# A nanobody against a *Thomasclavelia spiroformis* macro domain-containing protein

Target sequence: MGFKIINGDITEIESDAIVNAANSYLRQGGGVCGAIFNKAGAKELQNECDQKGYCKPGEAIITKGYNLKAKYIIHAVGSDLS

Starting nanobody, numbered sequentially rather than by an antibody scheme: QVQLQESGGGLVQAGGSLRLSCAASGRTVSELFMGWYRQAPGKERELVATINTRGRTYYADSVRGRFTIARDNAKNTVYLQMNSLNPEDTAVYYCNAASFDGPDFEDREYWGQGTQVTVSS

A model of the two together, with the target as the first chain:
């Protein structure tokens, strides 16, 4: 079992999961977060994120990938992203 | 512009209860991510509880089962009911509001001035 490092658009990667640099409130942001939400389907993804509620810094939650090629999204909240 | 005013803090004996209030102006609390944080002397500010725009609540492990966050849209106020208080709950409690509905999903946060809660043994 291993992992791969690839150069490419994260929203187009075929994988079991991709990682989103999330905020604690699990809201659509700008940049890579915004691109992930837009490609996945922002309304549907935001609805699942709102049902999760909150994710404190240093933790992560998982959602469906929706329209992404990846099956799941790992929403990871960094402690230094405030 | 959102302004937040906390009230309800004070001195209480261990095992007692207090209810904090956070009155908001400028925006309705149902449109905001509302929360309570606390800071004890010499410690970092820590999350206590949040309620999102859909009403989903979250609690820090240290207060789960003892504290309840609630929203009253008619009064534009968020409450923190604190039961079974112990001396480790002594801190300044801050109301927080966040929104993400600005241009380009710009986040904004607002803080109250804080209210002191002191739990004596």
């Amino acid at each position: 079992m291993g992992f791969k490092i690839i150069n490419g658009d994260i929203t187009e990667i075929e994988s079991d999961a991709i990682v989103n640099a999330a905020n604690s409130y699990l809201r659509q942001g700008g940049g890579v977060c915004g691109a992930i939400f837009n490609k996945a389907g922002a309304k549907e993804l935001q609805n699942e994120c709102d049902q999760k509620g909150y994710c404190k810094p240093g933790e992560a939650i998982i959602t469906k990938g929706y329209n992404l090629k990846a099956k799941y999204i790992i929403h990871a909240v960094g402690s230094d992203l405030s | 512009q959102v302004q937040l005013q906390e009230s309800g803090g004070g001195l209480v004996q261990a095992g007692g209860s207090l209810r904090l209030s956070c009155a908001a102006s400028g925006r309705t609390v149902s449109e905001l991510f509302m929360g309570w944080y606390r800071q004890a002397p010499g410690k970092e500010r820590e999350l206590v509880a949040t309620i999102n725009t859909r009403g989903r609540t979250y609690y820090a492990d240290s207060v789960r089962g003892r504290f309840t966050i609630a929203r009253d849209n008619a009064k534009n106020t968020v409450y923190l009911q604190m039961n079974s208080l112990n001396p480790e709950d002594t801190a300044v409690y801050y109301c927080n509001a966040a929104s993400f509905d600005g241009p380009d999903f710009e986040d904004r946060e607002y803080w109250g001035q804080g209210t002191q809660v002191t739990v004596s043994s």

The site has two parts. Around the target's Tyr25, a loop running from Asn23 to Gly30 meets CDR1, CDR3 and the binder's framework Tyr37. Nearby, the target's helical Asp50 and Gln51 lead into a loop carrying Gly53 and Tyr54, which faces mainly CDR2. All structures and binding effects here come from computation, not experiment. Each variant is built on the baseline, the best design up to that point.

## CDR2 and the Asp50–Tyr54 stretch

The predicted grip of the Y58F, N96D variant loosens sharply. In the starting design, the binder's Tyr58 lies against target Tyr54, and its Asn96 hydrogen-bonds to target Tyr25. The variant cannot be placed reliably, so the lost hydroxyl and the new negative charge both remain suspects.

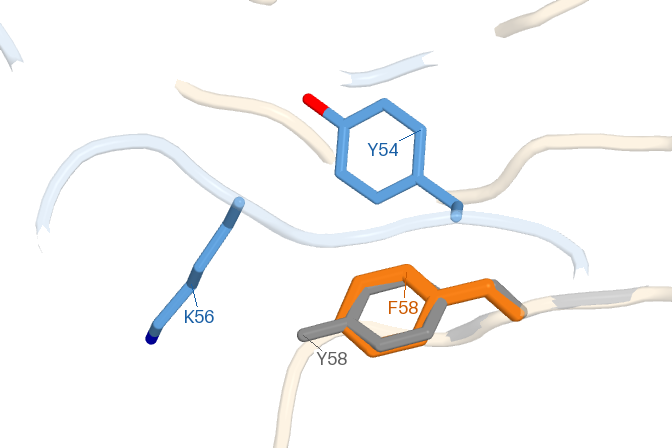
Y58F, laid onto the earlier pose near target Tyr54 and Lys56, with the old side chain gray, the new one orange and target residues blue. In every panel, a dashed line is a polar contact in that particular model; the discussion ignores those that don't recur across predictions.

Given R54H and F105N, the binder is predicted to bind worse. Its Arg54 hydrogen-bonds to target Asn47 and rests on Asp50, while its Phe105 covers target Gln28 and Gly29. Histidine has less reach and asparagine less nonpolar surface, but without a dependable pose either explanation is tentative.

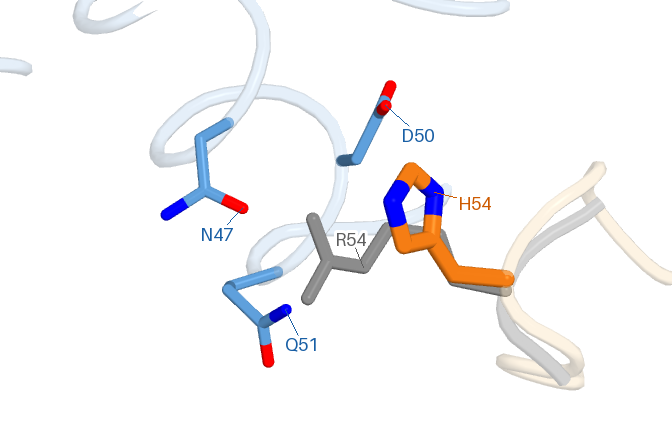
R54H beside target Asn47, Asp50 and Gln51.

Here R56I raises predicted binding and becomes the baseline. The binder's Arg56 hydrogen-bonded to the backbone of target Gln51 and lay against Gly53; isoleucine gives up that bond and packs against both residues. Glycine leaves the main chain exposed, and a compact hydrophobic group probably covers it at less cost than a flexible, charged one.

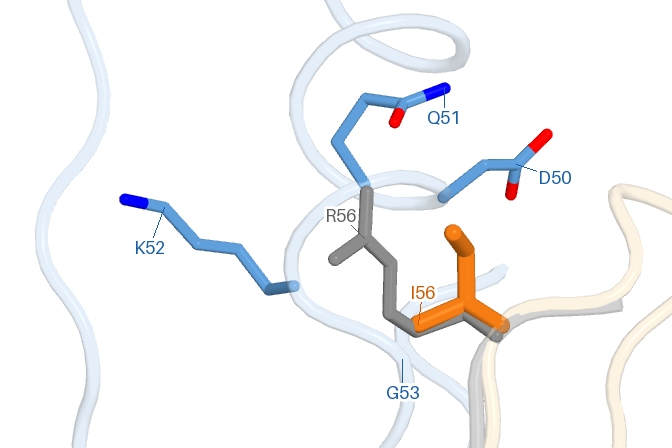
R56I near target Gln51 and Gly53.

In silico, the affinity of the R54K, F105Y variant is on par with the baseline, which stays. Lysine keeps the salt bridge that Arg54 now makes with target Asp50, and tyrosine covers target Gln28 and Gly29 as phenylalanine does. Both the chemistry and the contacts are conserved.

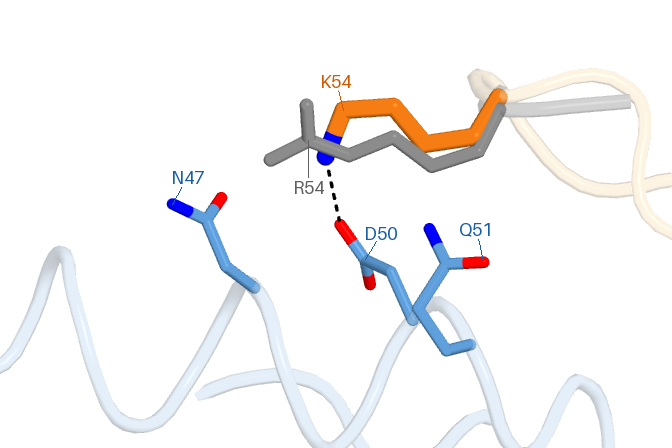
R54K beside target Asn47, Asp50 and Gln51.

With N52Y and A98F, the modelled grip weakens greatly. The binder's Asn52 hydrogen-bonds to the backbone of target Asp50, and its Ala98 sits against target Tyr25. Large rings may not fit in these spots, although no credible pose emerges to show a clash.

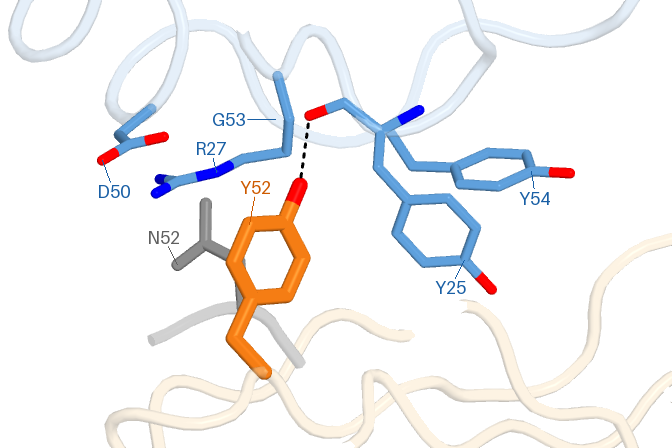
N52Y amid target Tyr25, Arg27, Asp50, Gly53 and Tyr54.

A binder carrying R54N and F105G is expected to bind less well. Asn54 trades the salt bridge with target Asp50 for a neutral hydrogen bond, and Gly105 makes no lasting contact where the ring covered target Gln28 and Gly29. Either change could account for the decline.

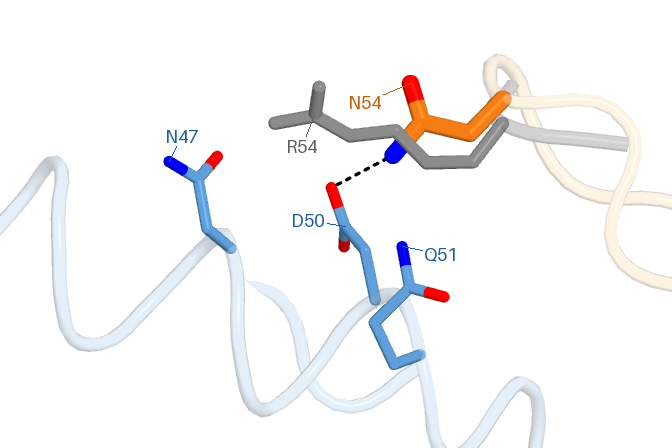
R54N beside target Asn47, Asp50 and Gln51.

## The aromatic contacts around Tyr25 and Arg27

On its own, F100L lowers computed binding. The binder's Phe100 spans target Asn23, Tyr25 and Arg27, whereas leucine reaches only Tyr25 and Arg27. Hydrophobicity alone seems insufficient; the breadth of a flat ring probably suits this surface.

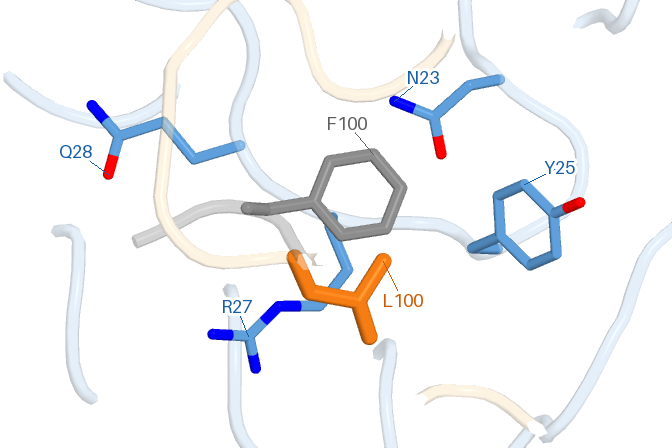
F100L against target Asn23, Tyr25 and Arg27.

The calculated affinity of the F33W, Y58F variant falls far below the baseline. Trp33 adds target Arg27 to the Tyr25 contact, but Phe58 keeps only target Tyr54 and loses Lys56, and the binder's Ile56 leaves target Gly53. The bulky indole may shift CDR2, or the missing hydroxyl may matter. Y58F has now appeared in two large declines, though never alone.

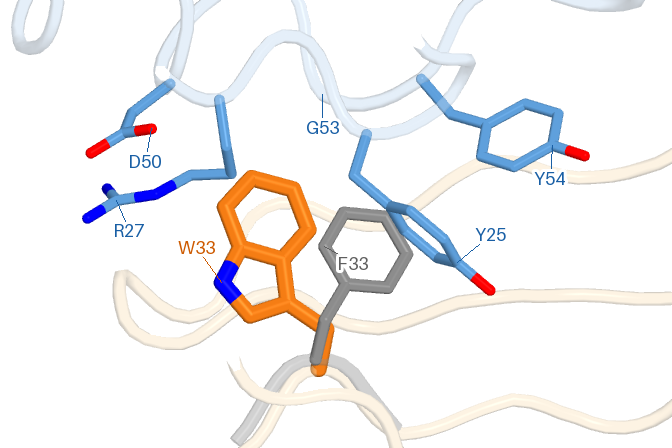
F33W near target Tyr25, Arg27 and Tyr54.

The predicted hold of the F100P, F105H variant slackens markedly, and its position on the target is uncertain. Both phenylalanines that cover the target's Asn23–Gly29 segment are gone. Proline also constrains the CDR3 backbone, so a change in loop shape could compound the lost packing.

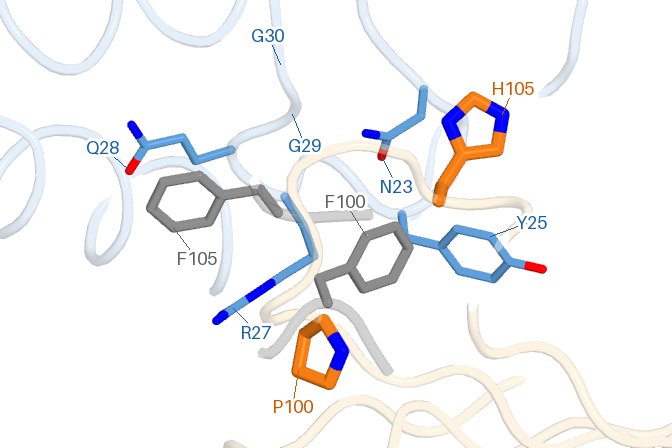
F100P and F105H, laid onto the earlier pose along target Asn23, Tyr25, Arg27, Gln28 and Gly29.

If the binder is given F33Y, it is expected to bind no differently, and the baseline stands. Tyr33 touches target Arg27 as well as Tyr25, and the binder's Tyr37 picks up hydrogen bonds to target Tyr25 and Tyr54. These extra contacts bring no evident gain.

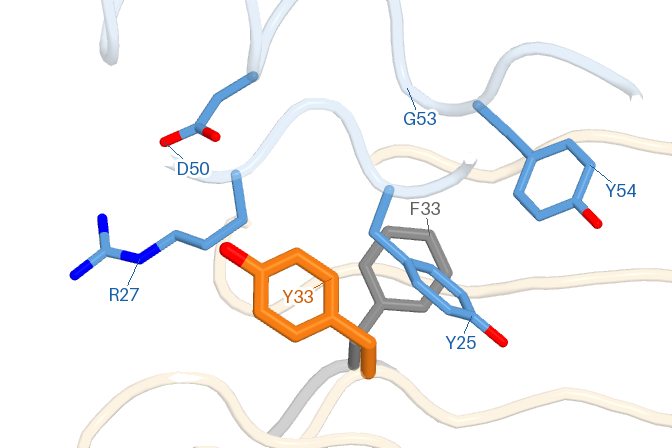
F33Y near target Tyr25, Arg27 and Tyr54.

Together, T53I and E109R raise modelled binding, and both pass into the baseline. The binder's Thr53 had no persistent contact, while isoleucine grazes target Arg27. Arg109 lies against target Tyr25 in place of glutamate's hydrogen bond, and the binder's Tyr37 gains a hydrogen bond to that same tyrosine. Arginine often pairs well with aromatic rings, but the two substitutions cannot be credited separately.

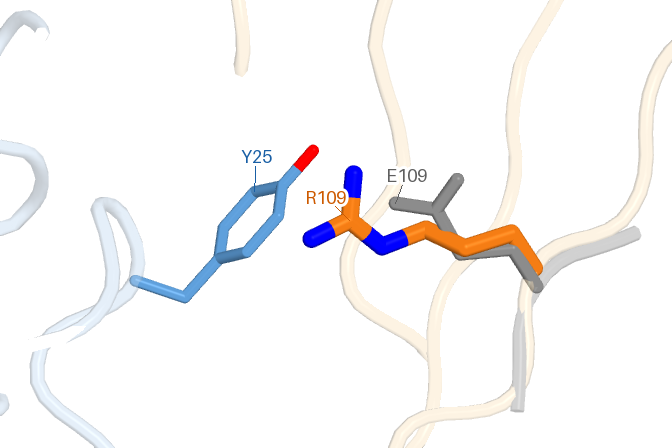
E109R beside target Tyr25.

In silico, affinity drops steeply for the Y58N, S99A, F105L variant. Asn58 retains target Tyr54 but loses Lys56, and the binder's Arg109 comes away from target Tyr25. Leu105 still covers target Gln28 and Gly29, and neither serine nor alanine at 99 makes steady contact. Suspicion again falls on replacing Tyr58, without proof.

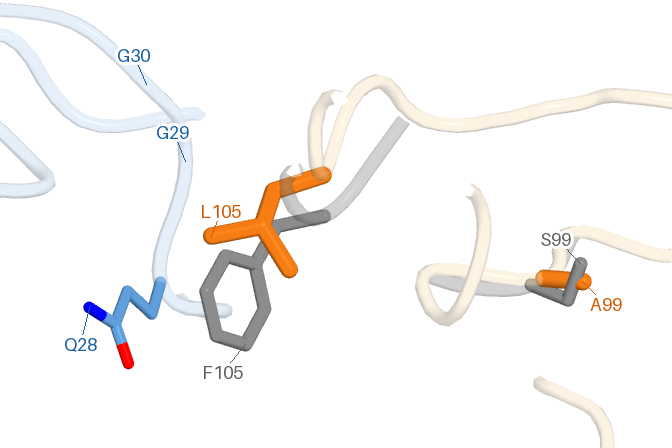
F105L and S99A near target Gln28, Gly29 and Gly30.

The computed grip of the T50R, F100W variant is much looser, with no trustworthy pose. In the baseline, the binder's Thr50 sits against target Tyr54 and its Phe100 against target Tyr25 and Arg27. Both replacements are larger, so crowding is plausible at either place.

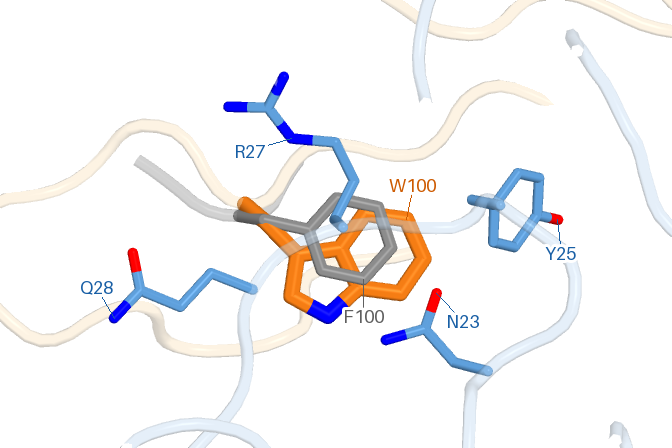
F100W near target Asn23, Tyr25, Arg27 and Gln28.

## Tyr25 and the Asp50 helix

With I53L, R54N and R109H, the binder is expected to bind worse. Leu53 brushes target Arg27 much as isoleucine does, and His109 stays against target Tyr25. The clearest difference is at binder position 54: arginine engages target Asn47 and forms a salt bridge with Asp50, whereas asparagine only skims Asp50. Thinner contact with the helix may explain the loss.

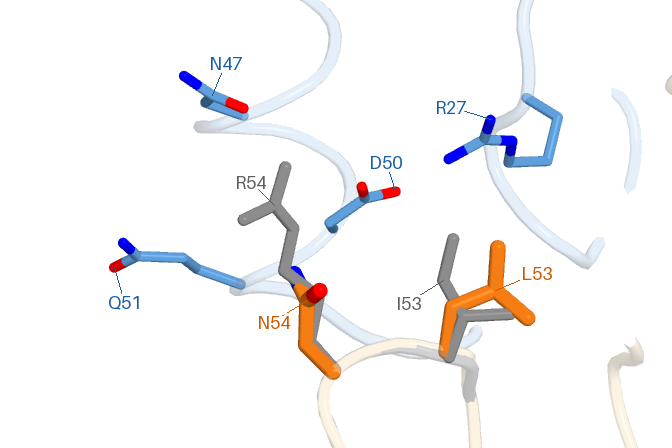
R54N and I53L near target Arg27, Asn47, Asp50 and Gln51.

Here F33L and D107E raise predicted binding, giving a new baseline. Leu33 keeps the phenylalanine's contacts with target Tyr25 and Arg27, so a ring is not required there. The longer Glu107 just reaches target Tyr25, where aspartate had no stable contact, and the binder's Arg109 adds a hydrogen bond to it. The pair may let the binder settle more closely around this tyrosine.

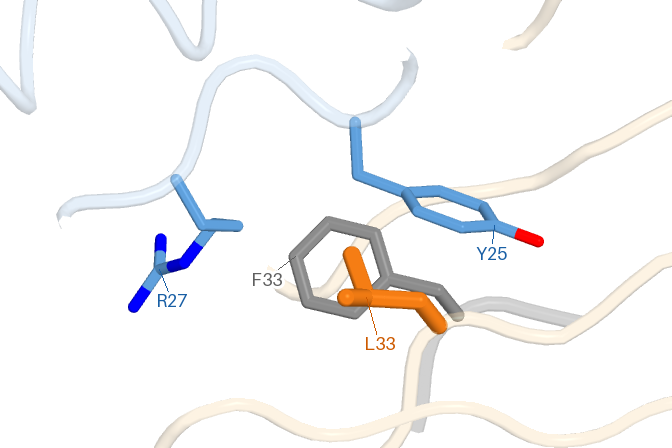
F33L against target Tyr25 and Arg27.

The modelled affinity of the R54N, R109D variant declines relative to the baseline. Asn54 hydrogen-bonds to target Asp50 but gives up Asn47. The short Asp109 hardly meets target Tyr25, which arginine both lay against and hydrogen-bonded. That lost reach is a reasonable explanation, although R54N has also accompanied a decline each time it has appeared.

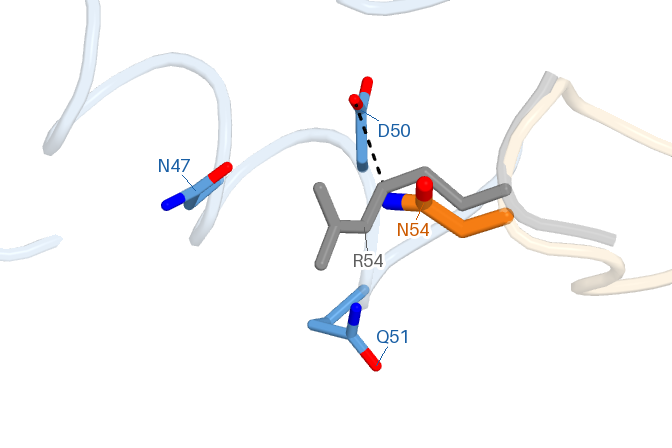
R54N near target Asn47, Asp50 and Gln51.

The expected grip of the L33P, F105G variant loosens. Pro33 keeps target Tyr25 but loses Arg27, and the binder's Arg109 no longer engages Tyr25. Gly105 forms a main-chain hydrogen bond with target Gly30 in place of the ring's cover of Gln28 and Gly29, apparently too little to offset these losses.

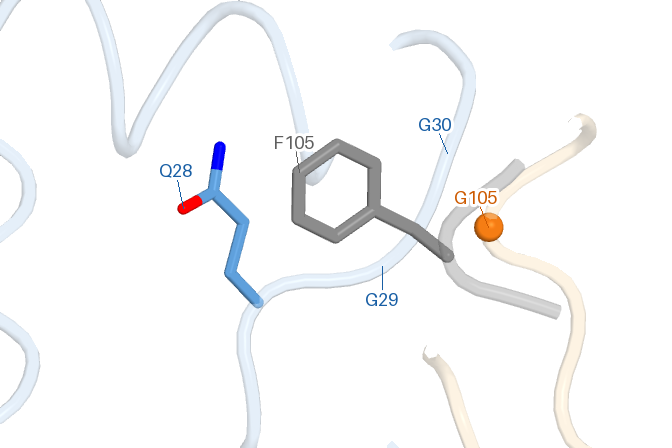
F105G along target Gln28, Gly29 and Gly30.

Given R54P, N96S and A98V, the binder is predicted to bind better, and all three are kept. Pro54 still rests on target Asp50 but lacks the hydrogen bond to Asn47, and Ser96 loses asparagine's bond to target Tyr25. Val98 presents more nonpolar surface to Tyr25 than alanine did. Better packing or a stiffer CDR2 might outweigh the lost bonds, but the contacts do not settle it. A positive charge at binder position 54 is evidently not essential.

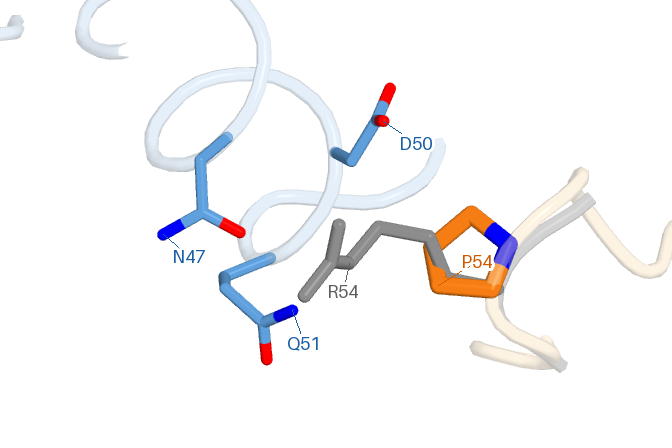
R54P beside target Asn47, Asp50 and Gln51.

## The whole interface

The best design overall carries F33L, T53I, R54P, R56I, N96S, A98V, D107E and E109R. It is predicted to bind far better than the starting nanobody, and its interface is modelled with confidence.

Its sequence: QVQLQESGGGLVQAGGSLRLSCAASGRTVSELLMGWYRQAPGKERELVATINIPGITYYADSVRGRFTIARDNAKNTVYLQMNSLNPEDTAVYYCSAVSFDGPDFEERRYWGQGTQVTVSS

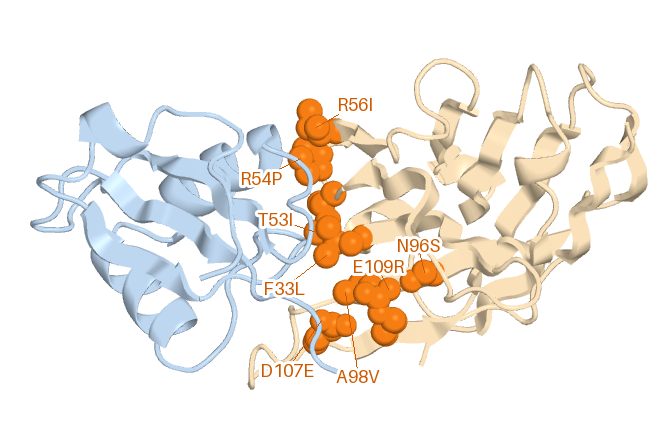
The final complex, with the target pale blue, the binder pale orange and side chains that differ from the start as orange spheres.

## What the predictions favor

Target Tyr25 is the hub. The predictions favor surrounding it with modest aliphatic side chains, the binder's Leu33 and Val98, and with hydrogen bonds from Tyr37 and Arg109. Along the rest of that loop, they prefer phenylalanine to leucine at binder position 100, over target Asn23, Tyr25 and Arg27. At 105, phenylalanine or tyrosine covers target Gln28 and Gly29.

On the other side, the clearest gain, and the only one isolated, is isoleucine at binder position 56 against target Gln51 and Gly53. The best design keeps its own Leu47, Thr50 and Tyr58 against target Tyr54, with Tyr58 also reaching Lys56, and its Asn52 bonded to the backbone of target Asp50. Binder position 54 accepts arginine, lysine or proline against Asp50.

The predictions argue against much larger side chains at binder positions 33, 50, 52, 98 and 100, and against replacing Tyr58. They also disfavor proline at 33 or 100, asparagine or histidine at 54, aspartate at 96, histidine or aspartate at 109, and glycine, leucine, asparagine or histidine at 105. These warnings all come from combined substitutions, so each is provisional. Overall, well-fitted packing appears to count for more on this target than additional hydrogen bonds.